Engineer: The target is a bacterial acylphosphatase: MLKKQFVVYGIVQGVGFRYFTWKKATEIGLNGIVKNQRDGSVYILAEGSASQIDSFRDWLSHGPPSARVDRVEENDYSGTHSFGLFSVEH
The starting nanobody, numbered sequentially along its chain, is: QVQLVESGGGLVQAGGSLRLSCAASGFTLINALVYWYRQAPGKEREWVAAISLLVGRIRYADSVKGRFTISRDNAKNTVYLQMNSLKPEDTAVYYCNVQFFDSSGIHYEYWGQGTQVTVSA

Predicted starting complex, target first:
């Protein structure tokens, strides 16, 4: 199981991005969270197999039609978050 | 009016069993993500079990695996937590937490009032 964090920049708040991210991550079978950040970006923690993470990364590069994804920063996650089923945080 | 009502808590001896219920009214749990959390005195709230009603996935915290079982009854709009082989360290207030998106993509999160579980040695 891999643990990754993503920060998504662009027009990604107020456009249904968290809903589609939650739905997509849930359909893939990832654990983790999605939340809006104060700077207008979206933060995501994702835990899953390499293939699950690859599928999710590919989707994030475009996002839903209602959003404009300008940049995705991906890093390994080494924190202590207890990963439940994929959920929205605030 | 949206409500979550937990029930089924009580006092039980170690080794015993309880079944908690989380009954929803004012909305349907069909696509919801449901968590059971617990909070012991002086400790932070922690999740113990979760079910995605959209895709049917279930997870348990390590401390309860093999002892607790989460399940649902769609006809009653209710999620259950069956707690077997209870230990004194399971003593806590147990909370139901429900998250979902409506048809417009708006996110909702609801908490129940909590139900006390006390496990005596």

Analyst: Every structure and outcome here is a computed prediction, with nothing measured in a lab.

Engineer: The first round is L54F in CDR2, where the binder's leucine rests against target Trp22. What happens?

Analyst: Predicted binding is about the same, so the starting design remains the template, our running best. Phenylalanine also reaches target Lys23 and Thr26, but covering more of this helix apparently isn't enough.

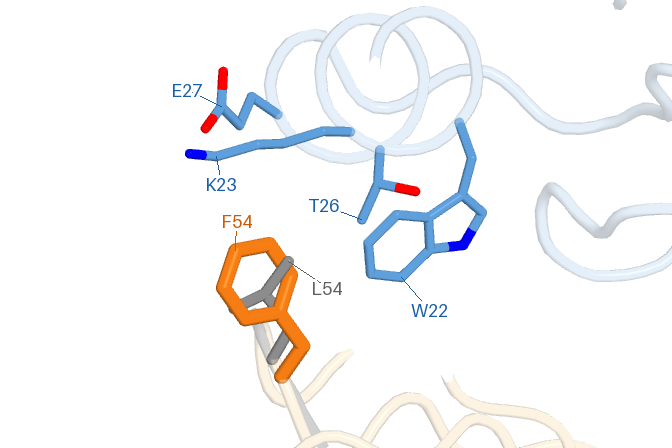
L54F beside target Trp22, Lys23, Thr26 and Glu27, with the old side chain gray, the new orange and the target blue. Dashes in these pictures mark polar contacts in a single prediction; the discussion ignores those that don't recur across predictions.

Engineer: What about N31W in CDR1 with E109L in CDR3? The old residues graze target Trp22 and His90, respectively.

Analyst: The pair underperforms in silico. Binder Trp31 finds no lasting contact, and Leu109 only brushes target Val88. Both may leave hydrophobic surface exposed, though neither can be blamed individually.

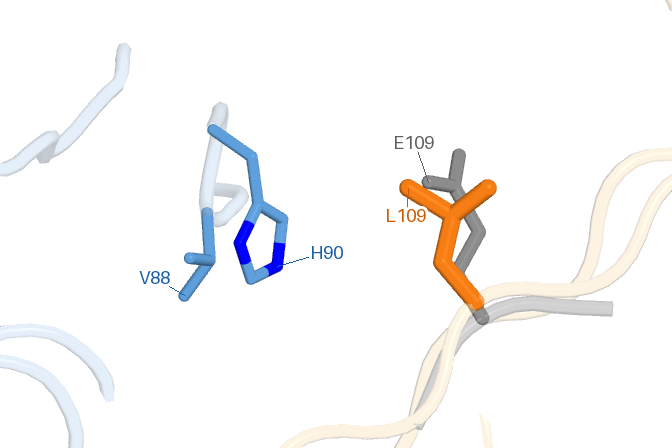
E109L near target Val88 and His90.

Engineer: In CDR3, Phe101 sits against target Tyr19, Trp22 and Val88. How does F101Y fare?

Analyst: It is predicted to bind worse. Tyrosine keeps the same neighbours, so the cost may come from placing a hydroxyl in a largely hydrophobic patch without a hydrogen-bond partner.

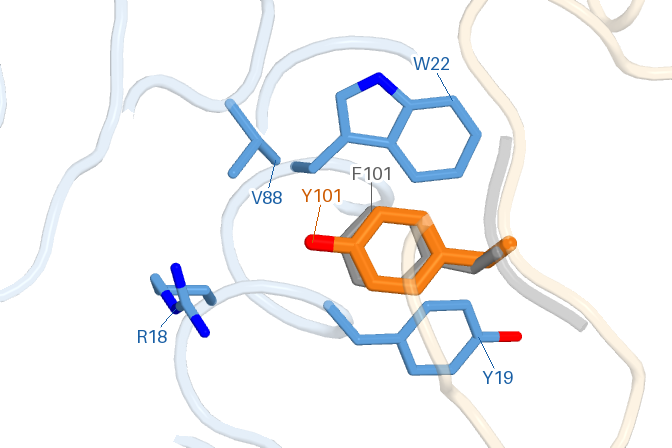
F101Y among target Arg18, Tyr19, Trp22 and Val88.

Engineer: Next is R57M in CDR2. The arginine hydrogen-bonds to target Asn31 and the backbone of Gly29 and Leu30, and lies against Gly29 and Leu85.

Analyst: This is predicted to destabilize the complex. Methionine still touches target Gly29 and Leu85 but loses the hydrogen bonds. Binder Arg59 picks up target Asn31, which seemingly doesn't compensate.

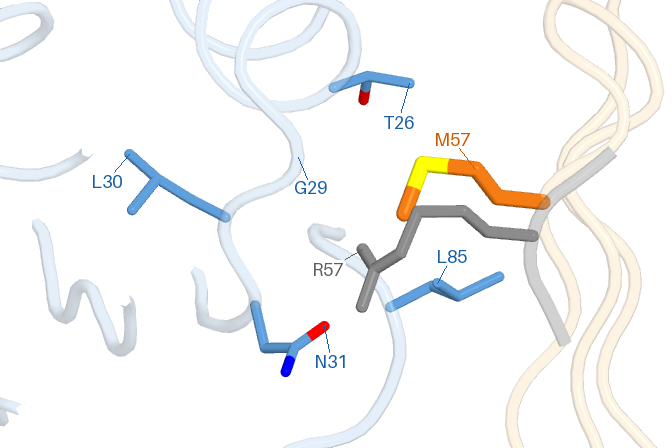
R57M beside target Gly29, Leu30, Asn31 and Leu85.

Engineer: And N31L alone, at the CDR1 position that skims target Trp22?

Analyst: It underperforms the template in silico. Leucine makes the same marginal contact, so the contacts don't explain the drop.

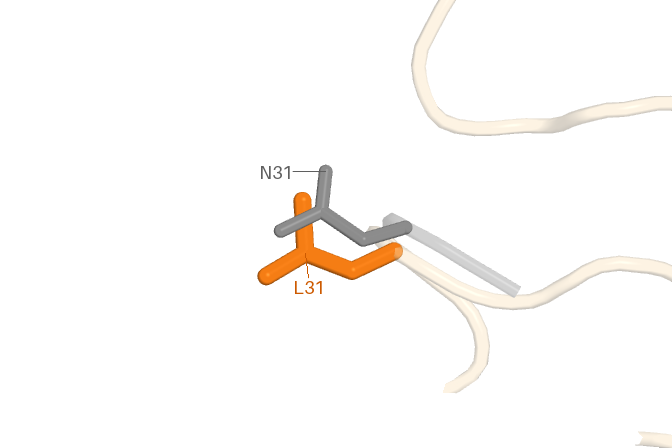
N31L, with no target residue near enough to show.

Engineer: This round combines Y35N and R57E. In CDR1, Tyr35 hydrogen-bonds to the target's Leu85 backbone, while Arg57 bonds to target Gly29, Leu30 and Asn31.

Analyst: Together they are predicted to bind worse. Binder Asn35 loses steady contact, Glu57 keeps only target Leu85, and framework Trp47 loses its hydrogen bond to target Ser82, though binder Arg59 gains one to target Asn31. Lost polar contacts may be responsible, but the substitutions can't be separated.

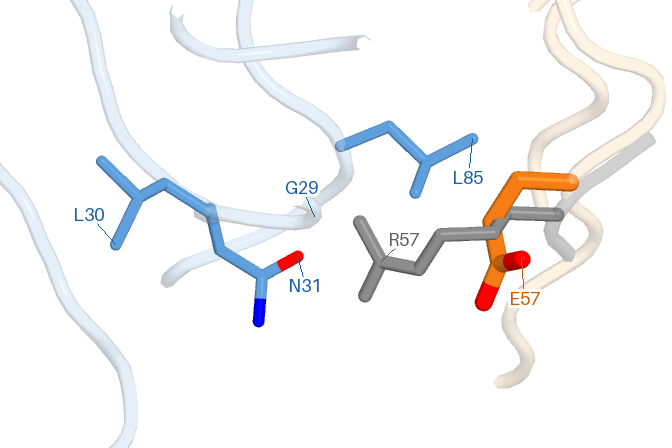
R57E near target Gly29, Leu30, Asn31 and Leu85.

Engineer: How about L54Y with E109D? Binder Leu54 leans on target Trp22, and Glu109 just reaches target His90.

Analyst: This design outperforms in silico and becomes the template. Tyr54 lies along target Trp22, Lys23, Thr26 and Glu27, hydrogen-bonding to Glu27. Asp109 has no persistent contact, and binder Arg57 loses its bond to target Leu30. The hydroxyl that phenylalanine lacks plausibly helps, but E109D may contribute too.

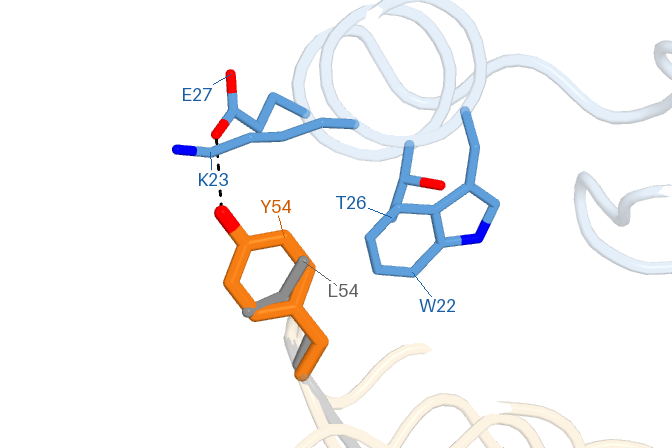
L54Y beside target Trp22, Lys23, Thr26 and Glu27.

Engineer: In CDR3, His107 touches target Val88 and hydrogen-bonds to His90. What does H107Y do?

Analyst: The prediction is worse binding. Tyrosine contacts both residues and bonds to the Val88 backbone, but gives up the bond to His90. The smaller histidine may suit that polar partner better.

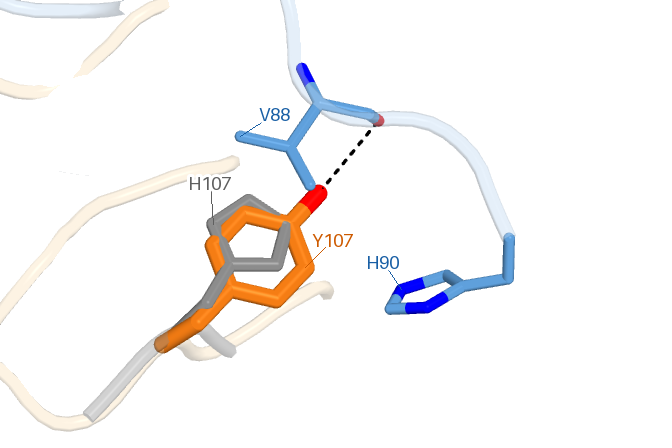
H107Y with target Val88 and His90.

Engineer: And A50T in CDR2, where alanine meets target Leu85?

Analyst: It is predicted to destabilize the complex severely. Threonine touches target Gly84 as well as Leu85. Binder Tyr35 trades its Leu85 backbone bond for one to target Ser87, and binder Trp47 loses a bond to the target's Ser82 backbone. A branched side chain probably crowds this tight spot.

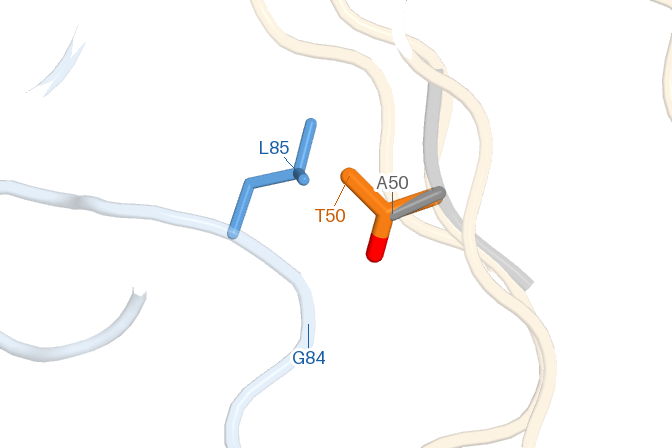
A50T against target Gly84 and Leu85.

Engineer: Binder Tyr35 now contacts target Gly84 and bonds to the Leu85 backbone. What about Y35F?

Analyst: That underperforms in silico. Phenylalanine touches target Gly84 and Ser87 but cannot make the bond, although binder Arg57 and Arg59 gain backbone bonds. A bulky ring here may need its hydroxyl to offset the cost of fitting it in.

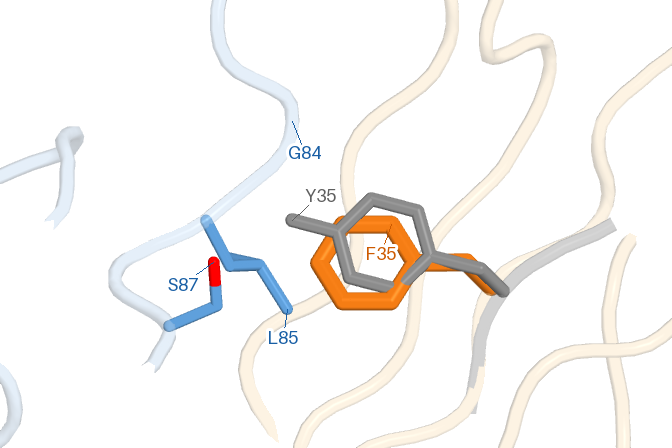
Y35F near target Gly84, Leu85 and Ser87.

Engineer: N31G removes the binder side chain that grazes target Trp22. Does it matter?

Analyst: Predicted binding hardly moves, and the template stays. Glycine still skims Trp22, and binder Arg57 regains its bond to target Leu30. The asparagine side chain seems to contribute little.

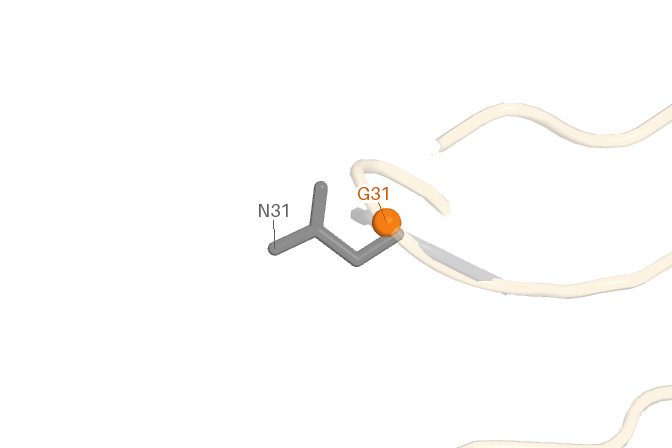
N31G, with no target residue close enough to draw.

Engineer: Next comes F101L, replacing the ring that meets target Tyr19, Trp22 and Val88.

Analyst: It is predicted to bind far worse. Leucine keeps target Tyr19 and Val88 and reaches Arg18, but loses Trp22, and added contacts elsewhere don't rescue it. Together with F101Y, this suggests the patch wants a ring that is both aromatic and nonpolar.

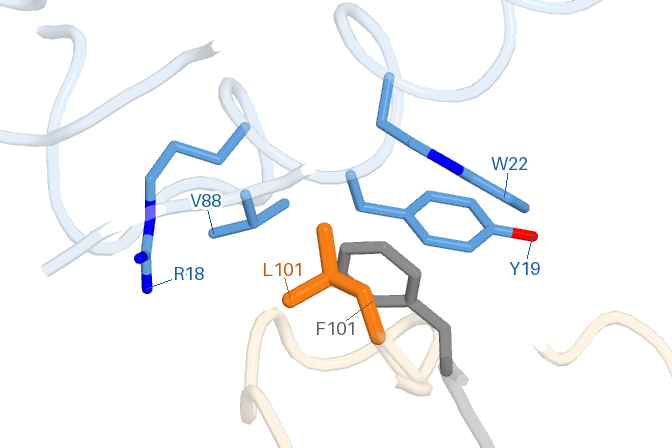
F101L among target Arg18, Tyr19, Trp22 and Val88.

Engineer: What of N31D with I106Y? Binder Asn31 brushes target Trp22, and Ile106 in CDR3 has no regular partner on the target.

Analyst: They come out about level in silico, so neither is kept. Asp31 remains at the fringe and Tyr106 doesn't engage, which probably explains the indifference.

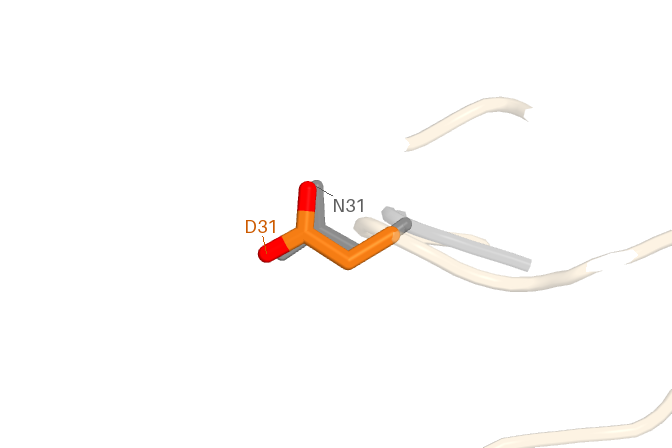
N31D, with no target residue within drawing range.

Engineer: And Q99N in CDR3? In this template, the glutamine lightly touches target Ser87 and Val88.

Analyst: The complex is predicted to be about as stable, and Gln99 stays. The shorter asparagine falls out of contact, suggesting those light touches count for little.

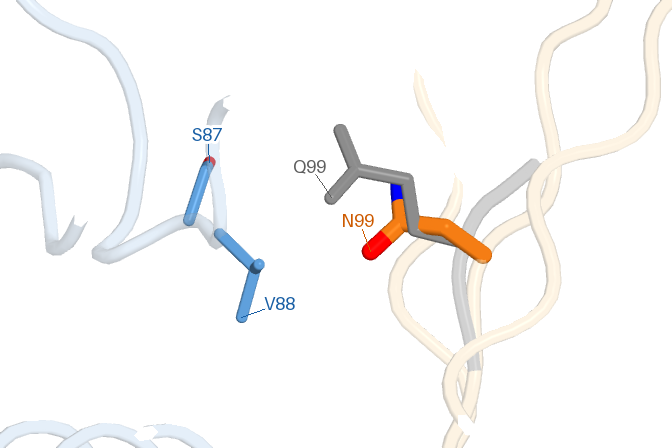
Q99N near target Ser87 and Val88.

Engineer: Y54K replaces the tyrosine that spans target Trp22, Lys23, Thr26 and Glu27 and bonds to Glu27. How does lysine do?

Analyst: It underperforms in silico. Despite the nearby glutamate, lysine settles on no target residue. A flexible, charged chain probably can't replace a flat ring on this helix, and target Lys23 may repel it.

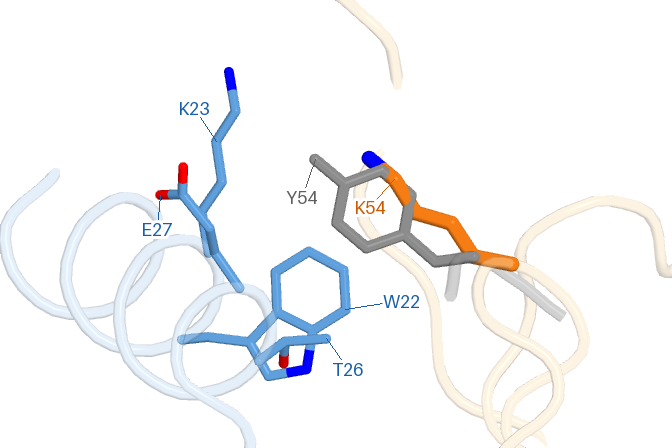
Y54K beside target Trp22, Lys23, Thr26 and Glu27.

Engineer: In CDR3, Gly105 only skims target Tyr19. What happens with G105Y?

Analyst: It is predicted to bind better and joins the template. Tyrosine lies against target Gly16, Tyr19 and Phe20, while binder Tyr54 gains a hydrogen bond to target Lys23. The ring likely covers aromatic surface that glycine leaves open.

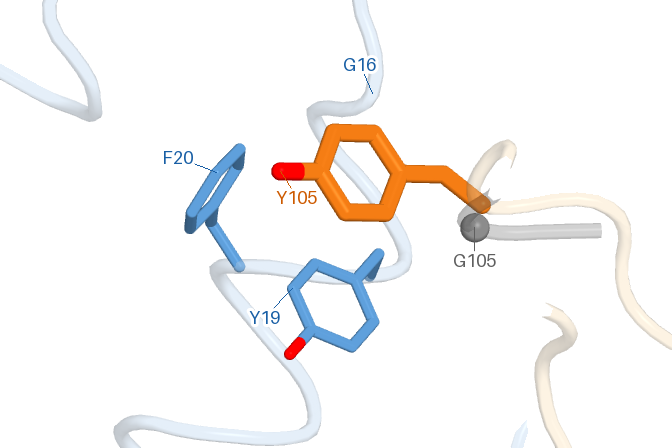
G105Y with target Gly16, Tyr19 and Phe20.

Engineer: Then Y35T, replacing the tyrosine that touches target Gly84 and bonds to the Leu85 backbone?

Analyst: This is predicted to stabilize the complex, and it is carried forward. Threonine has no consistent contact with the target, so direct contacts don't explain the gain. Perhaps a small, branched residue supports the nanobody's own strand while avoiding the cost of accommodating a ring.

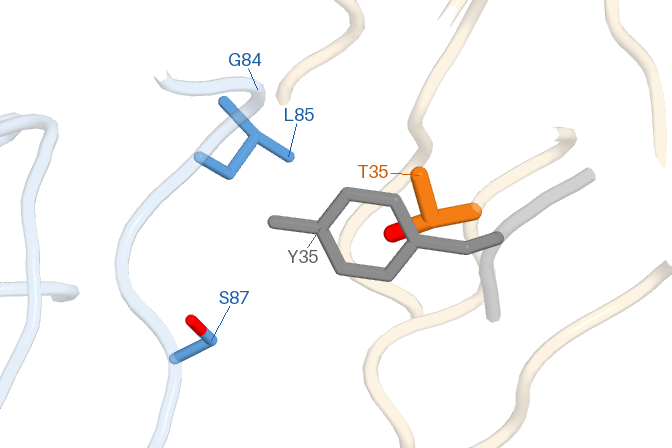
Y35T near target Gly84, Leu85 and Ser87.

Engineer: How does H107Y fare on this template? The histidine still touches target Val88 and bonds to His90.

Analyst: Again it underperforms in silico. Tyrosine contacts both and swaps the His90 bond for one to the Val88 backbone, reinforcing the inference that the histidine pairing matters.

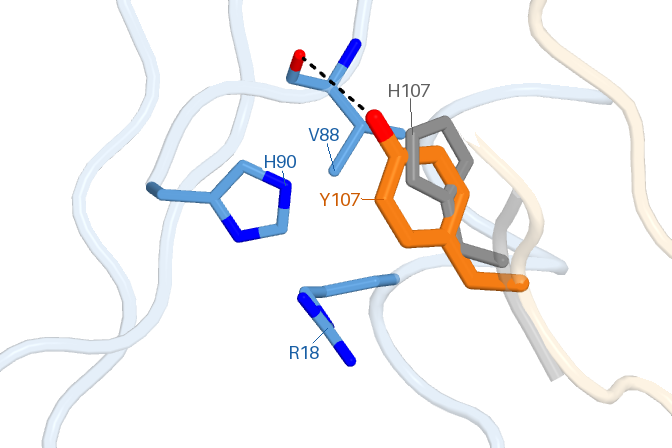
H107Y beside target Arg18, Val88 and His90.

Engineer: And S52P in CDR2, where serine lightly touches target Thr26 and Leu85?

Analyst: Much worse binding is predicted. Proline only grazes Thr26, and the nanobody shifts on the target. Binder Leu33 moves from target Leu85 and Ser87 to Trp22, and binder Trp47 loses its bond to target Ser82. Proline's constrained backbone may distort CDR2.

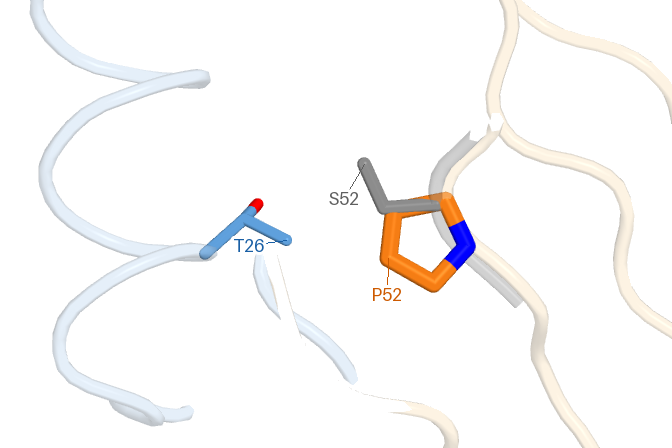
S52P near target Thr26, with the old binder overlaid on the new pose.

Engineer: Which design is best overall?

Analyst: The one carrying Y35T, L54Y, G105Y and E109D is predicted to bind far better than the start, with a confidently modelled interface: QVQLVESGGGLVQAGGSLRLSCAASGFTLINALVTWYRQAPGKEREWVAAISLYVGRIRYADSVKGRFTISRDNAKNTVYLQMNSLKPEDTAVYYCNVQFFDSSYIHYDYWGQGTQVTVSA

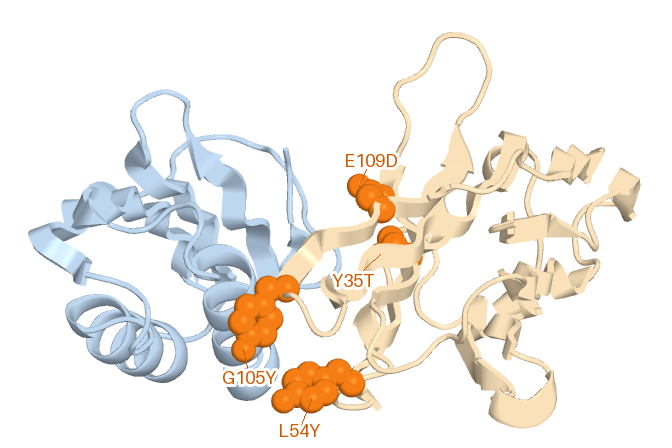
The final complex, with the target pale blue, the binder pale orange and the substituted side chains as orange spheres.

Engineer: So what does this target want from a binder?

Analyst: The predictions favor aromatic side chains along the target's helix: binder Tyr105 on Tyr19 and Phe20, Phe101 between Tyr19, Trp22 and nearby Val88, and Tyr54 across Trp22 and Thr26, with hydrogen bonds to Lys23 and Glu27.

They also favor keeping the polar partners. Binder Arg57 bonds to target Gly29, Leu30 and Asn31, and binder His107 to target His90. Binder Arg59 forms a salt bridge with target Glu47, while binder Leu33 and Trp47 cover the target's Ser82 to Ser87 stretch, though these positions are untested.

Near target Leu85, small residues are favored, with alanine at binder position 50 and threonine at 35. The changes most worth avoiding are threonine at 50, proline at 52 and leucine at 101. Lysine at 54, phenylalanine at 35 and tyrosine at 101 or 107 carry smaller predicted costs, and nothing tried at the binder's peripheral position 31 brings a gain.